# A nanobody against an SH3b domain from Lactobacillus psittaci

The target is an SH3b domain-containing protein from Lactobacillus psittaci, and the sequence used may cover just one domain. The binding site combines strand residues, including G40 through K44 and K57 through G59, with loop residues such as Q35, P38, Y39 and T60. It offers ring surfaces, backbone groups available for hydrogen bonding, and several lysines.

Target sequence: MPRFDISVNEILKVTNKQGLKVYSSPNGDGKLTGQVLPYGSSWKVSRELNNGYLWLKVGTNQWIIGYENELNK

Starting nanobody: QVQLVETGGGLVQAGGSLRLSCAASGRTLSDYEIAWFRQAPGTEREFVALITPDGETNYADSVKGRFVISRDNDKNMAYLQMNSLKSEDTAIYYCGAWTQELDPDTGEYDPNQYWGQGTQVTVSS

Backbone model:
């Protein structure tokens, strides 16, 4: 996929039955925040970033990996 | 800012029913995703059921057809009706609430999660 970094106004529906782990950064220094977005919940997304993986921003220093939402359906 | 209190746990015979309640104070829950999780000794907290602000529901495969999540926004309550209980349902049950709120310092919508302290459900055979 081409690399990009764009502002968006979209809704993420969590389809992974194990929930989505939240990371502090889309960069290599990102850490798990300890939050897990539960299966079936919906979240506003403000930014999409593809740096080799698709990242979706759900808050200040709060990101999810888009591919993980395709798992454990 | 949100306080959640679970009630309704107890000892019940296998095959029986129990209804858990989750009372919220501090803020209304009408905009929140509400979920029940459970944790048995020696295991990680596991998802049970979620209800959206719009009333859509999702269930763990292990409880589908036996458990029903609901909410009453006027009373600021959520419920878990548990039917056909099995010994494997023995756990501490936790109510959780999730939302995104505008952070006035950053201007961004940040996820927030809140948990109750839990209520014990014990299913005897």
């Amino acid at each position: 996929m081409p690399r990009f970094d764009i502002s968006v106004n979209e809704i993420l529906k969590v389809t992974n039955k194990q929930g989505l782990k939240v990371y502090s950064s889309p960069n290599g220094d990102g850490k798990l925040t300890g939050q897990v977005l539960p299966y079936g919940s919906s979240w506003k997304v403000s930014r999409e970033l593809n740096n080799g993986y698709l990242w979706l921003k759900v808050g200040t220093n709060q990101w999810i990996i888009g591919y993980e939402n395709e798992l454990n359906k | 800012q949100v306080q959640l209190v679970e009630t309704g746990g107890g000892l019940v015979q296998a095959g029986g029913s129990l209804r858990l309640s989750c009372a919220a104070s501090g803020r209304t829950l009408s905009d929140y995703e509400i979920a029940w999780f459970r944790q048995a000794p020696g295991t990680e907290r596991e998802f049970v059921a979620l209800i959206t602000p719009d009333g859509e529901t999702n269930y763990a495969d292990s409880v589908k057809g036996r458990f029903v999540i609901s909410r009453d926004n006027d009373k600021n309550m959520a419920y878990l009706q548990m039917n056909s209980l099995k010994s494997e349902d023995t756990a501490i049950y936790y109510c959780g609430a999730w939302t995104q709120e505008l952070d006035p310092d950053t201007g961004e919508y940040d996820p927030n999660q809140y948990w109750g302290q839990g209520t014990q459900v014990t299913v005897s055979s």

Numbering is sequential along each chain rather than by an antibody scheme. All structures and binding outcomes here are computed, and none rests on a measured affinity.

Initially, the nanobody's framework and CDR2 cover target P38 through S41, while CDR3 spreads over W43, K44 and the stretch from K57 to Q62. Each trial modifies the incumbent, the best design so far, and is compared with it.

## Trial 1: E33W and D110N

Binder E33, in CDR1, lies against target S41 and hydrogen-bonds to the S42 backbone. D110, in CDR3, bonds to the side chain and backbone of target T60.

Predicted affinity is essentially unchanged, and the starting design stays. W33 trades the hydrogen bond for packing on S41 and S42, while N110 keeps the T60 backbone bond and reaches G59 and Q62. Binder E56 loses its salt bridge to target K13, so gains and losses may cancel.

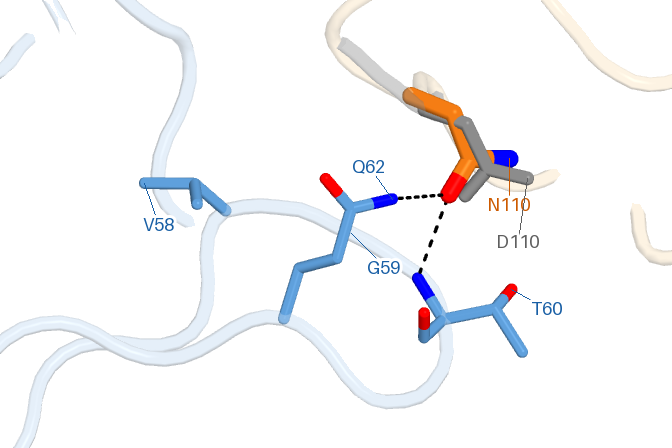
D110N near target V58, G59, T60 and Q62, with the old side chain gray, the new one orange and target residues blue. Only one of the repeated predictions is pictured each time, with dashes for its possible hydrogen bonds; a bond that most other predictions lack is treated as absent in the text.

## Trial 2: Y109D and P111E

In CDR3, Y109 rests on target K44, and P111 sits against W43, V58 and Q62.

Predicted affinity falls sharply, and the pair is dropped. No reliable bound arrangement emerges. Replacing two packing rings with carboxylates, which are costly to strip of water, is a plausible cause.

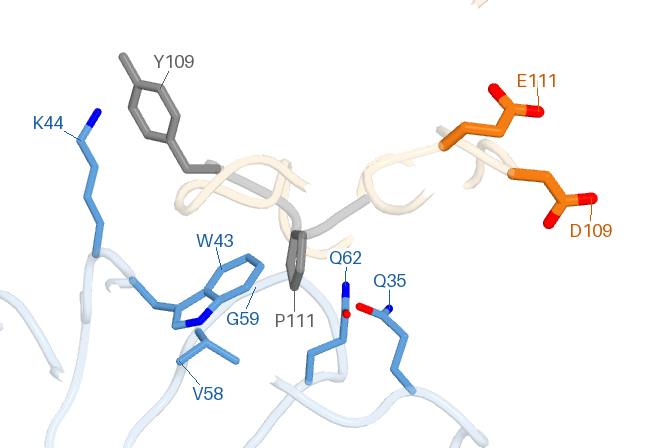
Y109D and P111E laid onto the earlier design's pose, near target Q35, W43, K44, V58 and Q62.

## Trial 3: L50Y and T99P

L50, in CDR2, covers target P38, G40 and S41. T99, in CDR3, only grazes W43.

The variant is rejected after a steep fall in predicted affinity. Its position on the target is uncertain. Tyrosine may not fit where leucine does, or proline may distort CDR3.

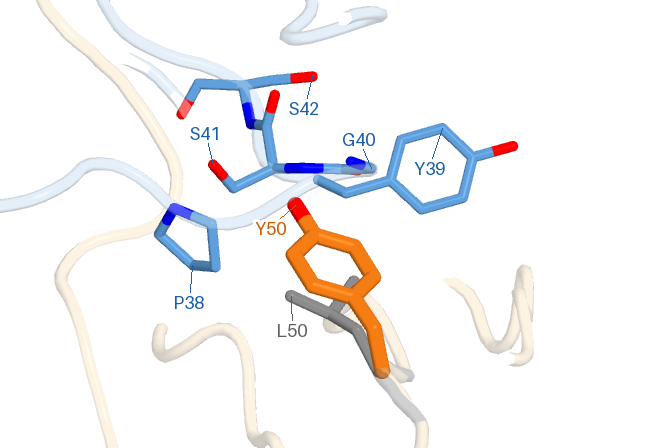
L50Y overlaid on the earlier design's pose, beside target P38 through S42.

## Trial 4: N58T and L102W

N58, in CDR2, both packs against and hydrogen-bonds to target Y39. L102, in CDR3, has no lasting contact with the target.

Predicted affinity rises, and both substitutions enter the incumbent. T58 gives up the hydrogen bond but lies against Y39 and G40, and binder K64 no longer sits near the like-charged target K17. A compact, branched side chain may suit this flat patch. W102 makes no persistent contact, though an indirect contribution remains possible.

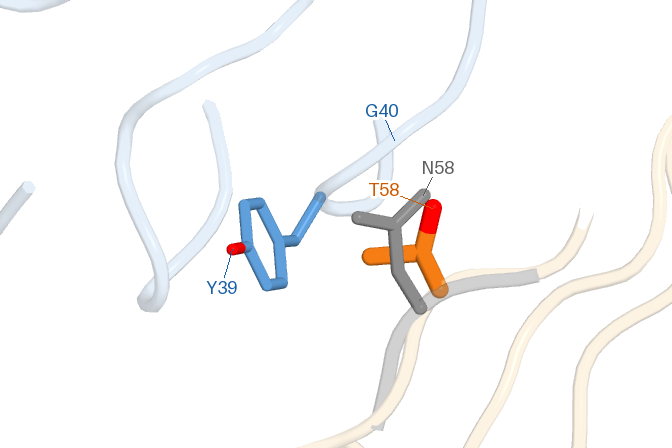
N58T beside target Y39 and G40.

## Trial 5: Y109S and D110L

These substitutions replace the CDR3 ring lying on target K44 and the carboxylate bonded to T60.

Predicted affinity falls, so the incumbent stands. S109 merely brushes its neighbors, and L110 touches T60 without hydrogen bonding. Either loss could explain the decline, which new bonds from binder W98 and Q113 to the target V36 backbone do not offset.

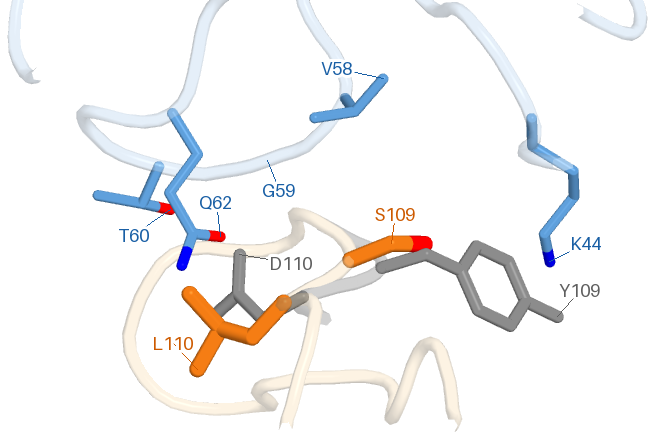
Y109S and D110L with target K44, V58, G59, T60 and Q62.

## Trial 6: P111A

Binder P111 contacts target W43, V58 and Q62. As a proline, it has no backbone NH to donate.

This single substitution raises predicted affinity and is carried forward. A111 still touches W43, and its backbone now hydrogen-bonds to Q35 and Q62. Binder W98 and Q113 also bond to the V36 backbone. Removing the ring probably helps by freeing the NH and letting the loop settle against the target.

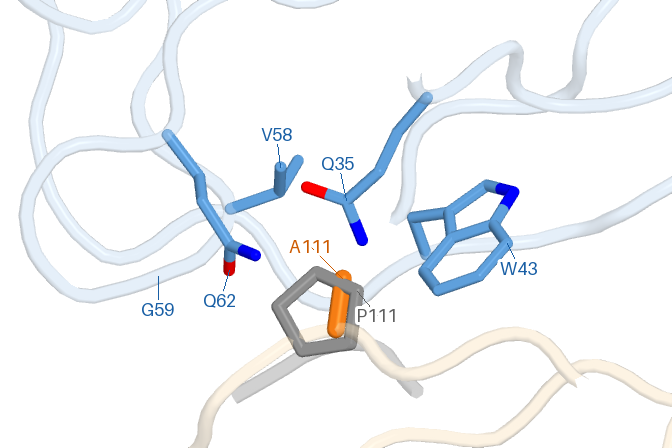
P111A among target Q35, W43, V58, G59 and Q62.

## Trial 7: L50H and E108F

Binder L50 lies over target P38, G40 and S41. E108, in CDR3, forms a salt bridge with K57 and hydrogen bonds with T60.

A large fall in predicted affinity rules the pair out. H50 scarcely reaches G40, and F108 only skims S46, K57 and T60. Binder E33 and E56 also lose their polar links to S42 and K13. Nonpolar packing and charge pairing disappear together, so their shares of the loss cannot be separated.

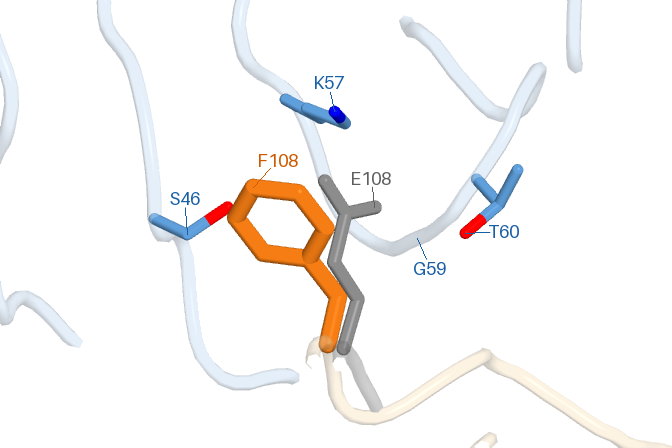
E108F near target S46, K57, G59 and T60.

## Trial 8: T99W and Q100Y

Binder T99 is in marginal contact with target W43. Its neighbor Q100 lies along W43 and K44 and hydrogen-bonds to the backbones of K44 and V58.

Predicted affinity falls far below the incumbent's, and neither substitution is kept. The complex has no dependable geometry. Glutamine's slim amide can both donate and accept bonds with backbone groups, a fit that tyrosine is unlikely to reproduce. The bulk of W99 may also interfere.

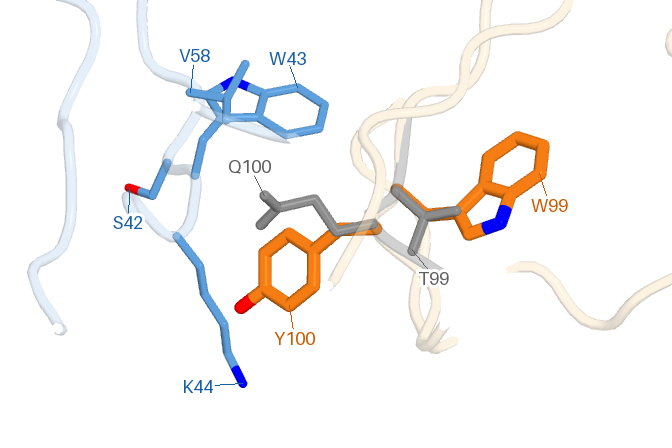
T99W and Q100Y with target S42, W43, K44 and V58.

## Trial 9: A111Y and N112S

Binder A111 touches target W43 and bonds through its backbone to Q35 and Q62. N112 just brushes Q35.

The incumbent survives, as predicted affinity falls heavily. Y111 makes broad contact with Q35, L37, W43 and Q62 and bonds to the V36 backbone, while S112 loses touch. However, binder T106 and E108 lose their hydrogen bonds to T60. The larger ring may gain local contacts by displacing the rest of the loop.

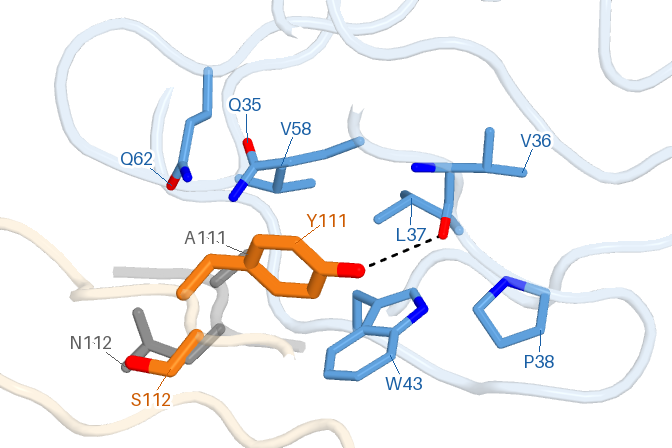
A111Y and N112S near target Q35 through P38, W43, V58 and Q62.

## Trial 10: D110N

Binder D110, hydrogen-bonded to the side chain and backbone of target T60, is now substituted alone.

Predicted affinity holds level, and aspartate stays. N110 makes the same bonds, suggesting that hydrogen bonding matters more here than charge. Nearby, binder Y109 gains a bond to K44 while T106 loses its bond to T60.

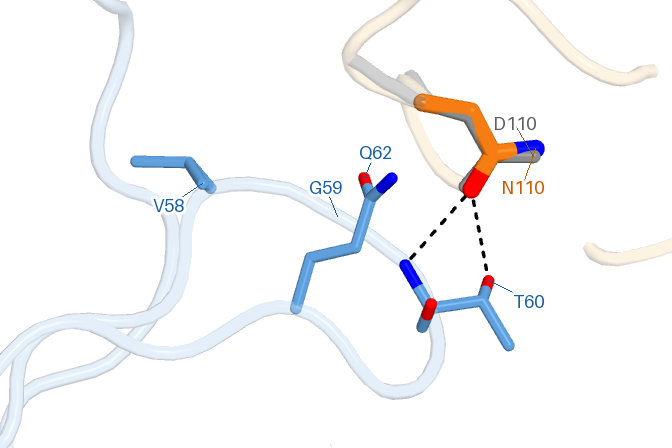
D110N beside target V58, G59, T60 and Q62.

## Trial 11: W98F and Y109W

In CDR3, W98 rests on target P38 and W43 and bonds to the V36 backbone. Y109 by now only grazes K44 and V58 through T60.

Predicted affinity rises, making this variant the incumbent. F98 retains the packing without the hydrogen bond, and W109 lies against K44. Binder E108 shifts its hydrogen bonding from T60 to S46 and packs against K57. The broad indole may cover the lysine's hydrocarbon stem better, but neither substitution is tested alone.

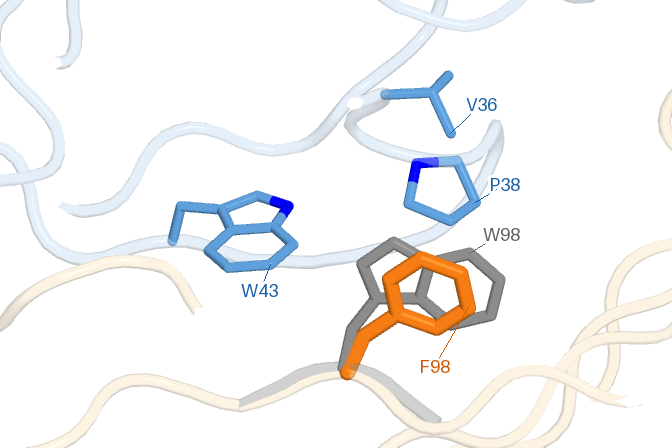
W98F with target V36, P38 and W43.

## Trial 12: T58D

Binder T58 sits against target Y39 and G40.

With this one substitution, predicted affinity falls steeply, so threonine is retained. D58 still meets Y39 but loses G40. The likely penalty is a carboxylate partly shielded from water with no positive partner, together with the loss of threonine's methyl group.

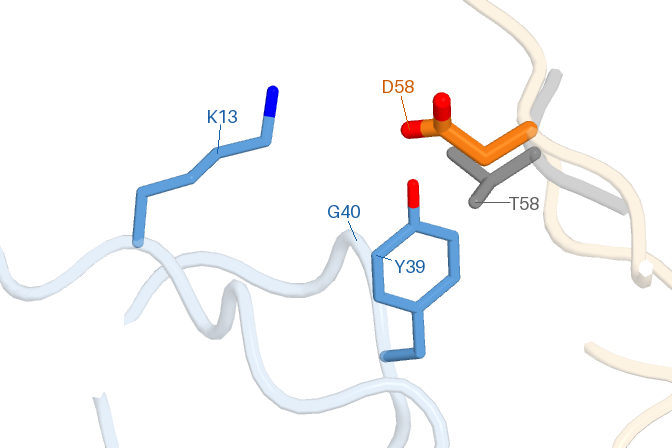
T58D near target K13, Y39 and G40.

## Trial 13: Q100F and A111H

Binder Q100 bonds to the backbones of target K44 and V58, and A111 to Q35 and Q62. Both touch W43.

The pair is discarded because predicted affinity falls drastically. No trustworthy complex is obtained. Phenylalanine cannot make glutamine's side-chain bonds, and histidine may crowd the space that alanine occupies.

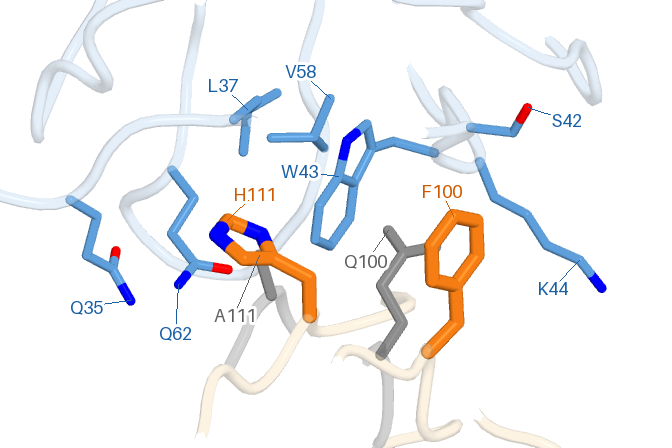
Q100F and A111H among target Q35, L37, S42, W43, K44, V58 and Q62.

## Trial 14: E56G and N112Y

E56, in CDR2, now makes only slight contact with target K13, as does binder N112 with Q35.

Predicted affinity hardly moves, and the incumbent is kept. G56 has no lasting contact, and Y112 still only brushes Q35. Both positions appear peripheral, which would explain their tolerance of large changes in size.

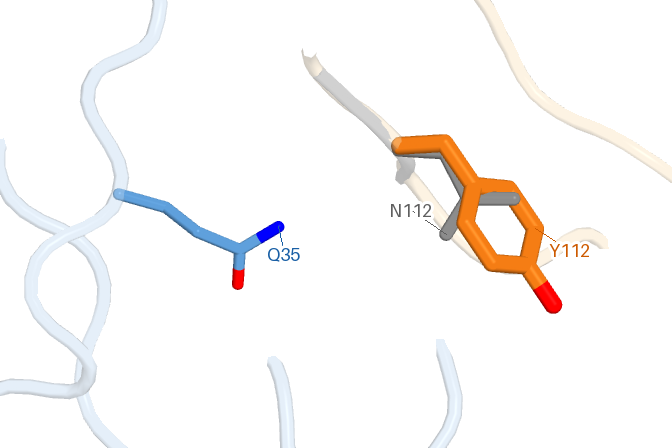
N112Y beside target Q35.

## Trial 15: T58L and W109F

Binder T58 contacts target Y39 and G40, while W109 covers K44.

Predicted affinity falls, and both substitutions are set aside. L58 keeps the same partners, but F109 only skims K44, V58 and G59. Binder E108 returns from S46 to T60, and F47 loses contact with P38. Reduced cover of K44 is a plausible cause, although leucine may also disturb the framework's fit.

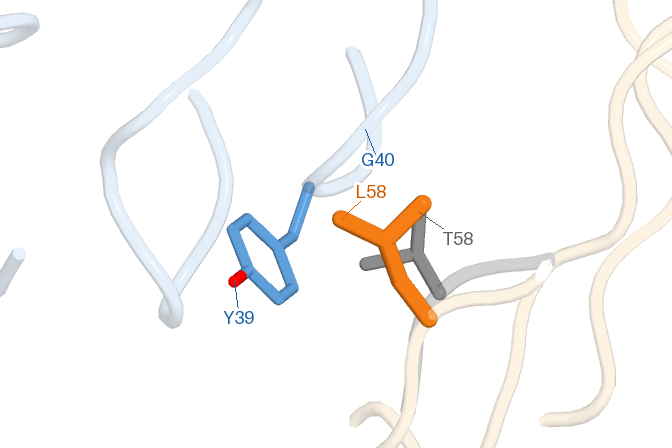
T58L with target Y39 and G40.

## Trial 16: Q100Y and Q113H

Binder Q100 lies on target W43 and K44, bonded to the K44 and V58 backbones. Q113, also in CDR3, rests on Q35 and bonds to the V36 backbone.

Predicted affinity falls severely, leaving the incumbent in place. Again the binding geometry is unresolved. Every variant with an aromatic residue at position 100 behaves this way, which implicates the loss of glutamine, though each carries a second substitution.

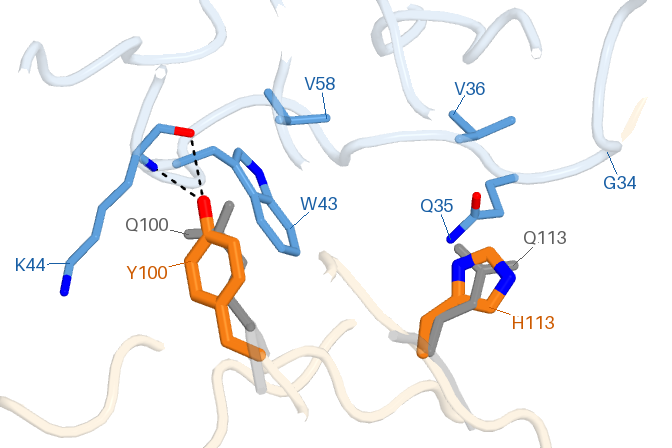
Q100Y and Q113H near target G34, Q35, V36, W43, K44 and V58.

## The resulting design

The best design comes from trial 11 and carries N58T, W98F, L102W, Y109W and P111A. Its predicted affinity is far above that of the starting nanobody, and its interface is modelled with confidence.

Final nanobody: QVQLVETGGGLVQAGGSLRLSCAASGRTLSDYEIAWFRQAPGTEREFVALITPDGETTYADSVKGRFVISRDNDKNMAYLQMNSLKSEDTAIYYCGAFTQEWDPDTGEWDANQYWGQGTQVTVSS

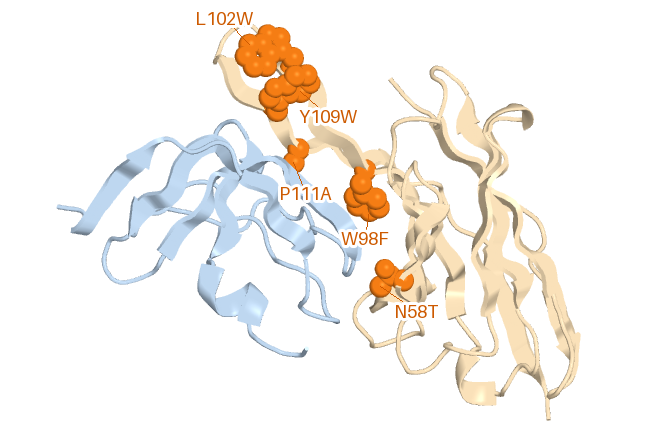
The whole final complex, with the target pale blue, the binder pale orange and side chains that differ from the start as orange spheres.

## What this target wants from a binder

Over target P38 through S41, the predictions favor close, uncharged packing from binder F37, F47, L50 and T58. Aspartate at 58 is strongly disfavored, and variants with tyrosine or histidine at 50 also fare badly. At the edge of this patch, binder D61 pairs with target K17.

Around target W43 and K44, they favor binder F98 and W109 as aromatic cover, glutamine at 100 to bond with the target backbone, and a small residue with a free backbone NH at 111. Binder Q113 adds a bond to target V36. Near target K57 and T60, the preferred design has an acid at 108 and a hydrogen-bonding side chain at 110, where aspartate and asparagine perform alike.

The models argue against aromatic residues at 100, bulky or acidic ones at 111, and small ones at 109, while positions 56 and 112 appear permissive. Most of these lessons come from paired substitutions. Only the gain from P111A, the loss from T58D and the neutrality of D110N are isolated.